# Tuning a minibinder against a VOC domain-containing protein

The target was a VOC domain-containing protein.

Target sequence: MSLISVEKTITIALSVSDRHASADWYTSMLGFELLYHADEAGWSEVATNTDGVTIGFGEHTKPVPGNSVPVFGIADIEDARSKLEGAGVKFDGPTDVVEGMVKTATFYDPDGNALMLAEDLTGGQ

Starting minibinder: QRRLTREERIRRAARRIRRAAEEIIAARRRRRRANGDENADSEDYLEWDRIIALAVIGRLMSAFARRIQ

Backbone model:
Amino acid sequence: MSLISVEKTITIALSVSDRHASADWYTSMLGFELLYHADEAGWSEVATNTDGVTIGFGEHTKPVPGNSVPVFGIADIEDARSKLEGAGVKFDGPTDVVEGMVKTATFYDPDGNALMLAEDLTGGQ
Amino acid sequence: QRRLTREERIRRAARRIRRAAEEIIAARRRRRRANGDENADSEDYLEWDRIIALAVIGRLMSAFARRIQ
């Protein structure tokens, strides 16, 4: 029995220098499918060949090797956070909230790799 | 009244989601300042905030794109 139950989709966020070049690399080298470019958000996304797993590319910061952040959905972030903290998991400050959109919380594995939970506040809209 | 294309819906969502990520960055900086952290505006913190913002943008865009496919 797991302490928390993440949803069955994963967004893997990568920092890159050129989103269009990265999307082309992943489609041409790995056979992934371009889903869209969202220029106003500085984000581009490809579908992998694993259901529920996508990789996306942002230009918001300088790329650093190993600096990927897997993001999992969660139904109740405060409940999940309470359980993980009770088991000794370290979090990066309090839950971030954008009213009507999302709650997010970043936490670390024992080696310091960052992971994120996201609770949808839009009601699926 | 004209129905929005998929690309138009993505552009509108992207603008909204970028603003949400900017709000998170600003709130994180305010919290560090309110806690008296003398390094609240350090480049290391700002860089980390931008990585977090990217992950937030990515998850929100991904969830939106799944809904409108």

All structures and effects on binding described here were predicted by computer, not measured.

## Step 1: Ile17Leu

With Ile17Leu in the binder's first helix, predicted affinity was lower. Isoleucine had only grazed the target's Met101, whereas leucine settled against it. In the second helix, however, binder residues Leu54 and Ala55 lost contact with target Ser15 and Val69, respectively, so shifts elsewhere may have outweighed the local gain. The starting sequence remained the working design.

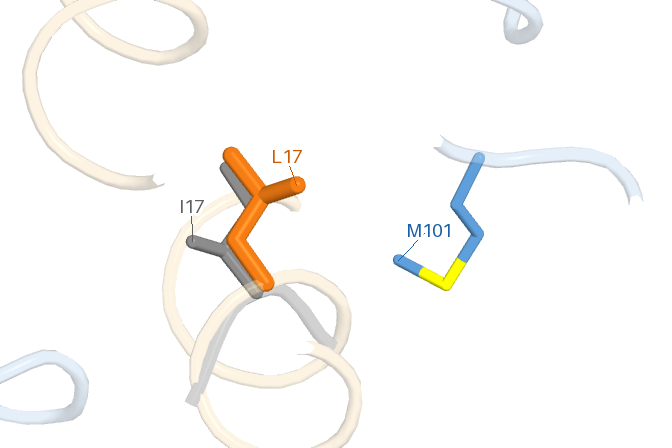
Ile17Leu beside target Met101, with the old side chain in gray, the new one in orange and the target in blue. These views use one predicted model apiece and draw its polar contacts as dashes; a bond that most other predictions lack is treated as absent in the text.

## Step 2: Arg59Met

The computed effect of Arg59Met on binding was strongly unfavorable. This second-helix arginine had formed a salt bridge with target Glu7, hydrogen-bonded to Thr9, Thr11 and the Val71 backbone, and rested against Val71 and Phe72. Methionine cannot donate those hydrogen bonds, a likely reason for the drop, though the variant could not be placed reliably on the target. Arg59 stayed.

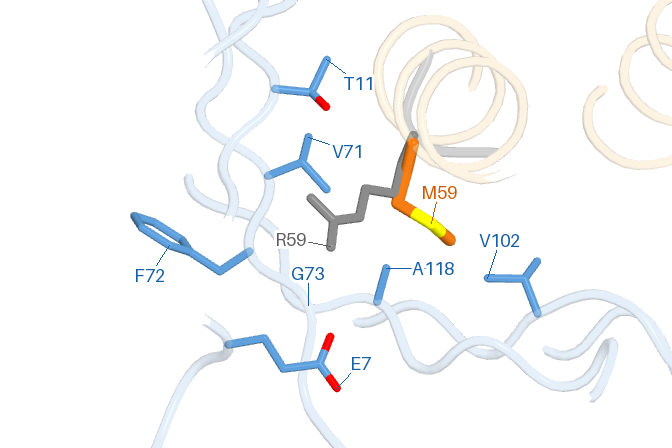
Arg59Met among target residues including Glu7, Thr11, Val71 and Phe72.

## Step 3: Ala14Val

Compared with the working design, the Ala14Val variant had a looser predicted hold. Both side chains sat against target Glu40 and Ala41, but with valine, the binder's neighboring Arg11 and Arg15 no longer packed against Glu40. The branched side chain may have nudged this part of the first helix away. Alanine was retained.

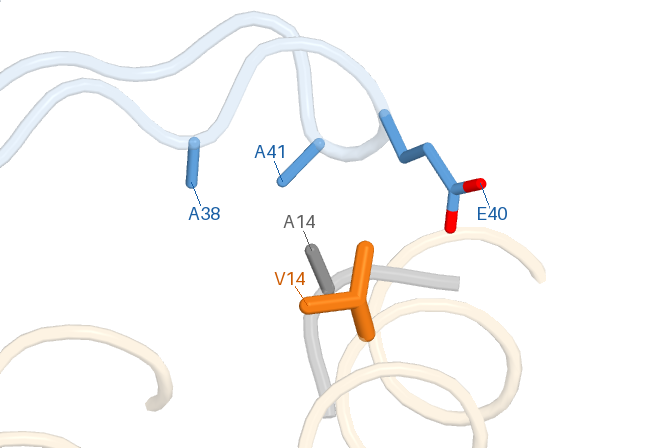
Ala14Val next to target Ala38, Glu40 and Ala41.

## Step 4: Ala20Leu and Arg31Met

Once Ala20Leu and Arg31Met were in the first helix, expected affinity was far lower. Ala20 had fitted against target Val98 and Met101, while Arg31 had touched target Pro94 and paired with Asp96. Crowding and a lost salt bridge are both plausible causes, but no dependable bound structure emerged, and neither change was tried alone. Both were discarded.

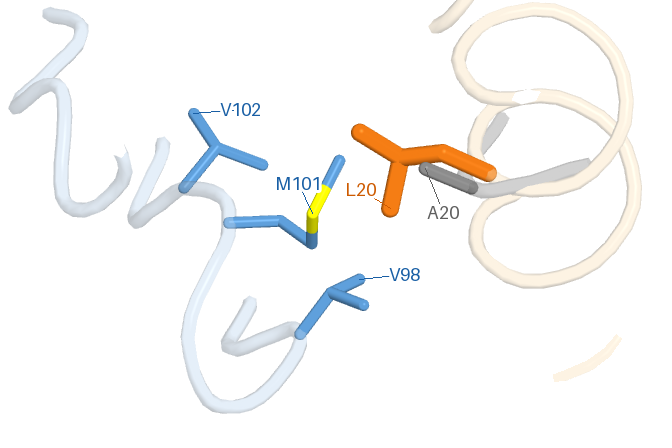
Ala20Leu with target Val98, Met101 and Val102.

## Step 5: Leu54Glu and Ala65Tyr

Together, Leu54Glu and Ala65Tyr had a favorable effect on predicted binding. In the second helix, Leu54 had lain against target Ser15, Trp43 and Gly58. Glutamate gave up the tryptophan contact but hydrogen-bonded to target Ser15 and His60 and to the backbone of Glu59 and His60, polar groups that leucine could not satisfy.

Farther along, Tyr65 kept alanine's contact with target Tyr36 and also reached Leu35, packing against it and hydrogen-bonding to its backbone. Either change, or both, could explain the gain. The pair entered the working design.

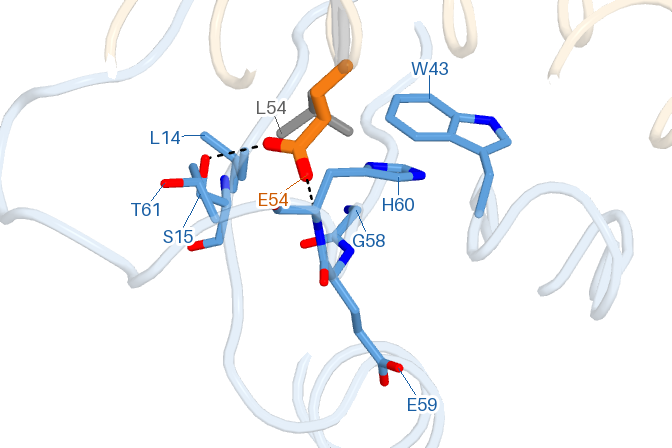
Leu54Glu among target residues including Ser15, Trp43, Glu59 and His60.

## Step 6: Arg67Tyr

The Arg67Tyr variant's modelled grip was weaker than that of the new working design. Near the binder's end, Arg67 had hydrogen-bonded to the backbone of the target's last residues, Gly124 and Gln125. Tyrosine still lay against both but made no such bonds, suggesting that packing alone was a poor substitute. The change was dropped.

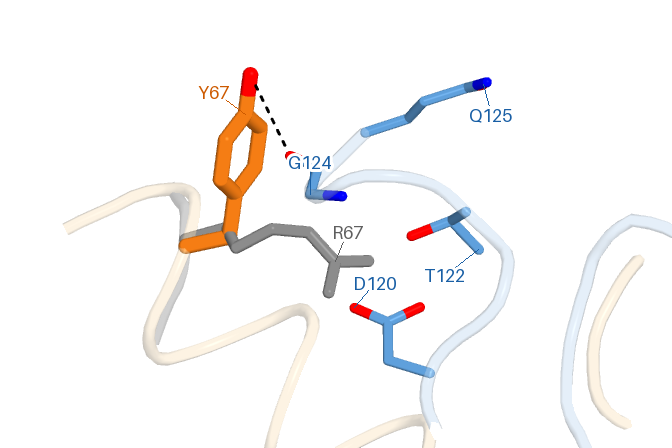
Arg67Tyr near target Asp120, Thr122, Gly124 and Gln125.

## Step 7: Glu47Met

With Glu47Met in place, predicted affinity was about the same. This second-helix glutamate had only brushed target Thr61, and methionine made similarly faint contact with Thr61, Lys62 and Val64. There was apparently little to lose or gain, and the working design kept glutamate.

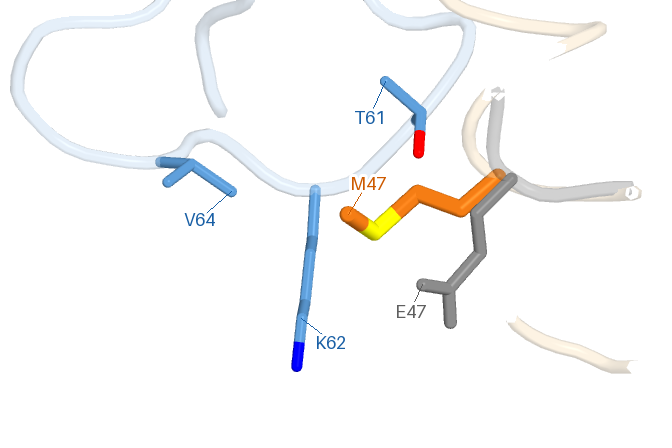
Glu47Met alongside target Thr61, Lys62 and Val64.

## Step 8: Trp48Lys and Leu60Ile

The combined effect of Trp48Lys and Leu60Ile on computed binding was very unfavorable. Trp48 had hydrogen-bonded to target Asp92 and packed against Asp92, Tyr108 and Ala114, whereas lysine found no lasting partner. Ile60, also in the second helix, preserved leucine's contact with target Val102 and added Met101. Losing the broad aromatic ring seems the likelier cause, although the changes were not separated. Neither was kept.

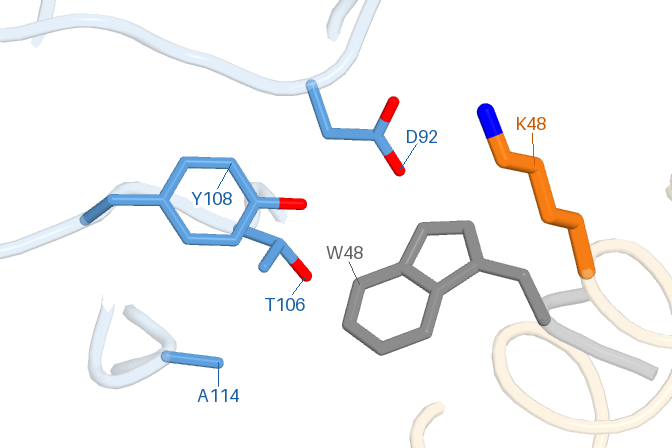
Trp48Lys with target Asp92, Thr106, Tyr108 and Ala114.

## Step 9: Ile10Ala and Arg59Pro

The variant carrying Ile10Ala and Arg59Pro was predicted to hold the target far more loosely. Binder Ile10 had only skimmed target Tyr36 and Ala38, and alanine made no stable contact. Pro59 touched target Val71 and Ala118 but lacked arginine's hydrogen bonds, and proline also tends to disrupt helices. Damage at position 59 would fit step 2, though Ile10Ala may have contributed. Both were set aside.

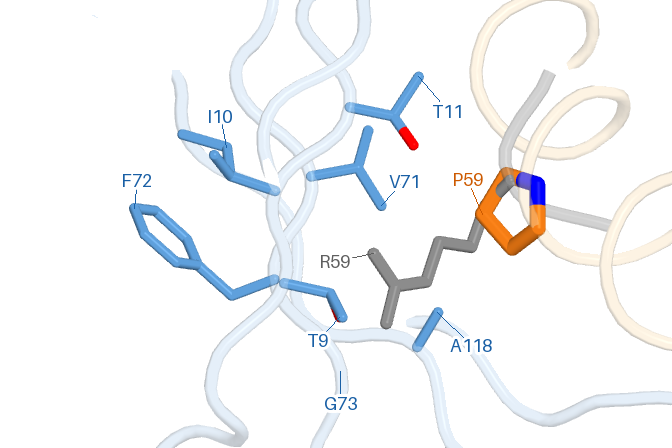
Arg59Pro among target residues including Thr9, Thr11, Val71 and Ala118.

## Step 10: Arg15Lys and Arg28Ala

After Arg15Lys and Arg28Ala went into the first helix, modelled affinity fell. Lys15 stayed against target Glu40 without arginine's salt bridge. Ala28 lost the salt bridges to target Asp92 and Asp96 and offered nothing in their place. Weaker charge pairing with these acidic residues probably explains the decline, and both arginines stayed.

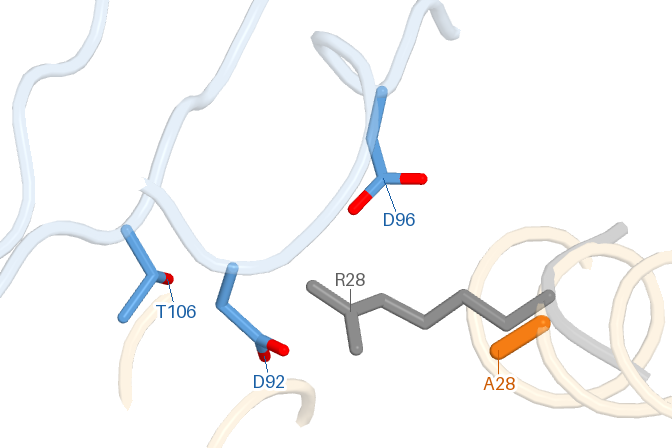
Arg28Ala near target Asp92, Asp96 and Thr106.

## Step 11: Arg18Asn

Arg18Asn had essentially no effect on predicted binding. The first-helix arginine had hydrogen-bonded to the backbone of target Glu40, while the shorter asparagine scarcely reached Glu40 or Ala41. That bond appeared to be worth little. The working design was left as it was.

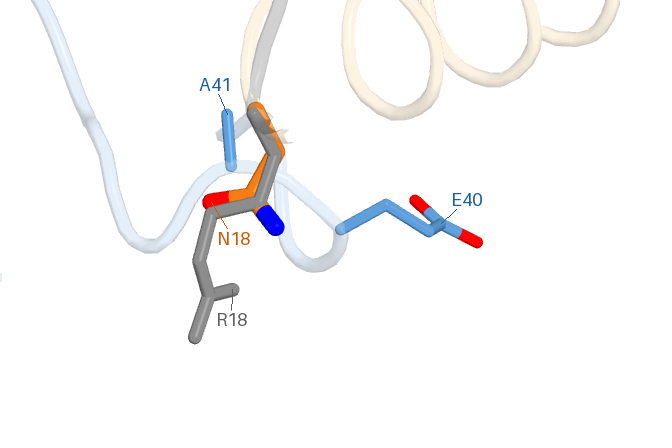
Arg18Asn beside target Glu40 and Ala41.

## Step 12: Arg15Gln

The Arg15Gln variant's computed hold was about as firm as the working design's. Glutamine kept the packing against target Glu40 but, being neutral, could not form the salt bridge. Since that loss was tolerated, Arg28Ala became the likelier cause of the decline in step 10. Arg15Gln was not carried forward.

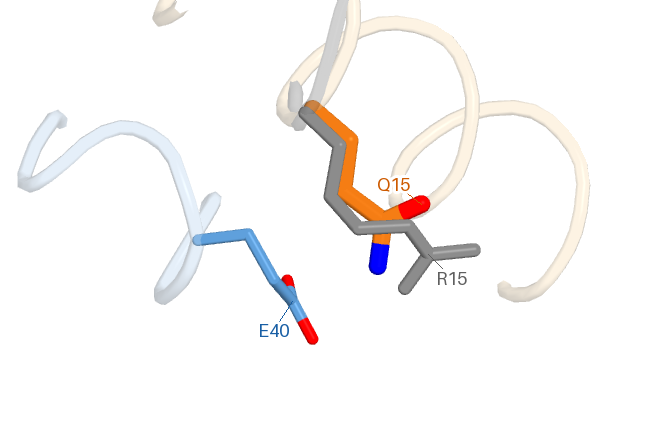
Arg15Gln next to target Glu40.

## Step 13: Ile24Leu

With Ile24Leu in the first helix, expected affinity hardly moved. Isoleucine had touched target Asp96 and Val98, and leucine kept only Asp96. New packing elsewhere, including binder Leu60 against target Met101, may have evened things out. Isoleucine stayed.

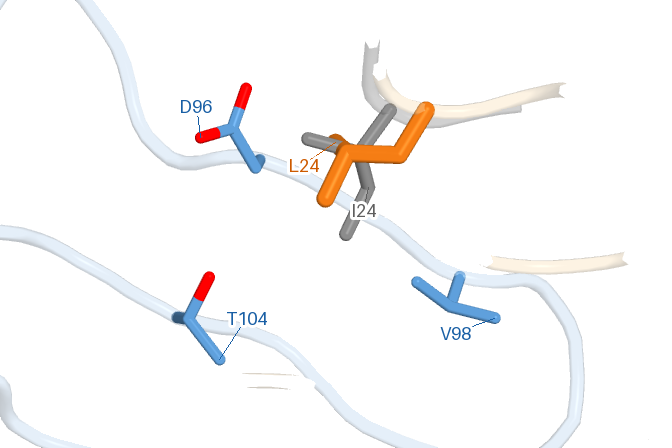
Ile24Leu with target Asp96, Val98 and Thr104.

## Step 14: Ile51Lys

The predicted effect of Ile51Lys on binding was favorable. This second-helix isoleucine had made only glancing contact with target Thr61, Asn67 and Val69. Lysine packed against Asn67 and hydrogen-bonded to its backbone, while binder Glu47 gained a hydrogen bond to target Thr61. A long, flexible side chain tipped with a donor seems better matched to this loop than a branched hydrocarbon. Lys51 joined the working design.

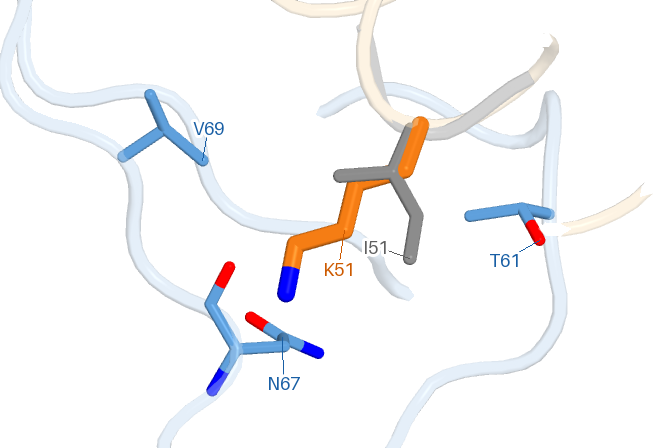
Ile51Lys near target Thr61, Asn67 and Val69.

## Step 15: Glu47Leu and Arg66Gln

Against the updated working design, Glu47Leu with Arg66Gln gave much the same predicted hold. Glu47 had hydrogen-bonded to target Thr61 and the Lys62 backbone, whereas leucine bonded to Thr61 through its own backbone. Gln66 lost arginine's contact with target Thr9. Binder Arg59 and Ser62 also shed some hydrogen bonding, so the contacts do not readily explain the even result. Neither change was adopted.

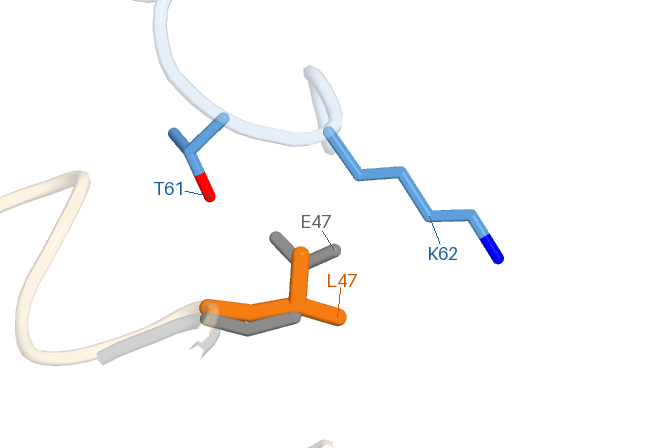
Glu47Leu beside target Thr61 and Lys62.

## Step 16: Gly58Val

Once Gly58Val was in the binder's second helix, computed affinity was lower. Glycine had hardly met target Thr11, Trp43 and Glu45, while valine pressed against Thr11, Trp43 and Val71. Meanwhile, binder Glu47 and Lys51 lost their hydrogen bonds to target Thr61 and Asn67. The extra bulk may have altered how the helix sat, and glycine was retained.

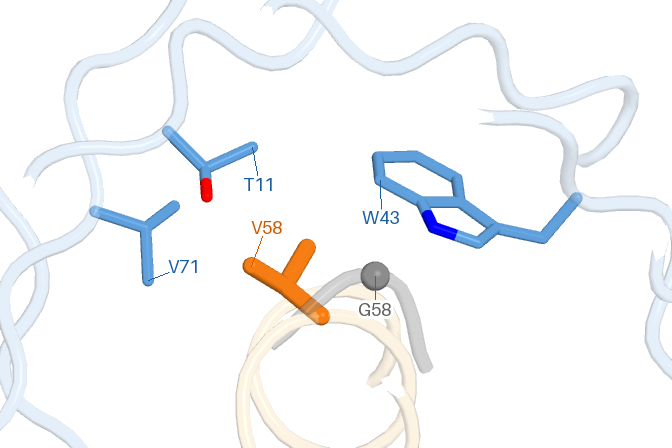
Gly58Val with target Thr11, Trp43 and Val71.

## Step 17: Arg28Tyr and Tyr65Arg

Arg28Tyr and Tyr65Arg together had a sharply unfavorable effect on modelled binding. One removed the charge that paired with target Asp92 and Asp96, and the other removed the ring lying against target Leu35 and Tyr36. Either loss could have mattered, but the bound arrangement was too uncertain to show what the replacements did. Both were discarded.

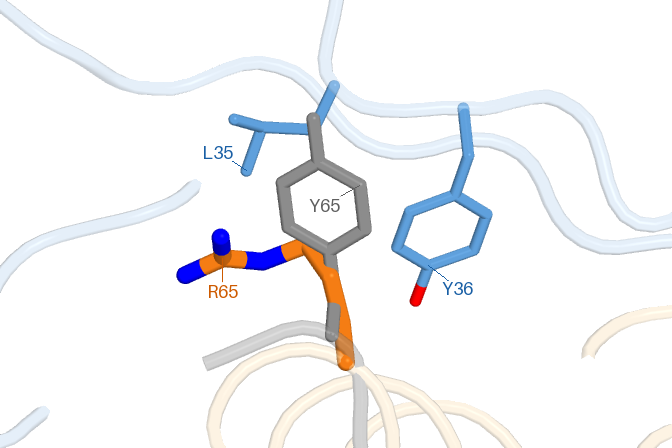
Tyr65Arg next to target Leu35 and Tyr36.

## Step 18: Arg18Leu

The Arg18Leu variant's predicted grip was neither clearly firmer nor looser. Leucine lost the hydrogen bond to the backbone of target Glu40 and only grazed that residue. As with asparagine, this suggested that position 18 contributed little. The working design kept arginine.

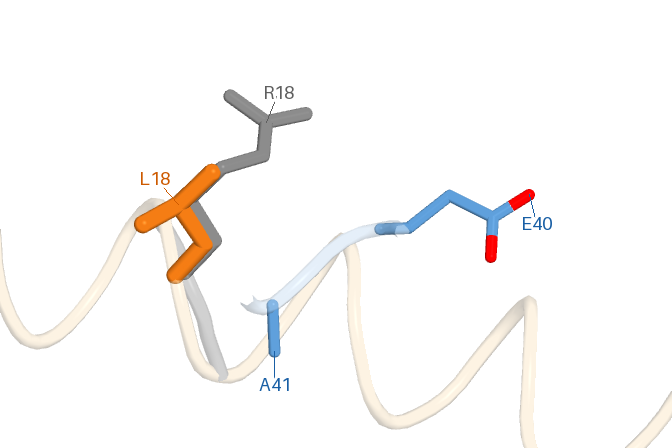
Arg18Leu near target Glu40 and Ala41.

## The final design

The best design combined Leu54Glu, Ala65Tyr and Ile51Lys. Its predicted binding was far better than the starting minibinder's, and its interface was modelled with confidence.

Final sequence: QRRLTREERIRRAARRIRRAAEEIIAARRRRRRANGDENADSEDYLEWDRKIAEAVIGRLMSAFYRRIQ

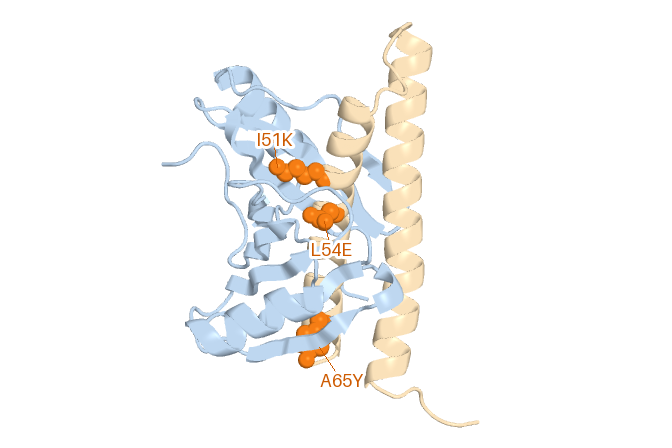
The whole final complex, with the target in pale blue, the binder in pale orange and the changed side chains Lys51, Glu54 and Tyr65 as orange spheres.

## What this target wants from a binder

The predictions favored a second helix whose long polar side chains hydrogen-bond to the target's backbone. The clearest cases were binder Arg59, reaching target Thr9 and Val71, and binder Lys51, reaching target Asn67.

Evidence from paired changes was less direct. It favored glutamate at binder position 54 by target Ser15 and His60, tyrosine at 65 against target Leu35 and Tyr36, and tryptophan at 48 by target Asp92 and Tyr108. In the first helix, it supported arginines at 28 and 31 facing the target's acidic Asp92 and Asp96 patch.

Small residues were preferred at binder positions 14 and 58, and possibly 20, while positions 15, 18, 24, 47 and 66 tolerated replacements without predicted gain. The predictions argued against giving up the hydrogen bonds of binder Arg59 or Arg67, and against adding local packing, as at 17 and 58, at the expense of contacts elsewhere.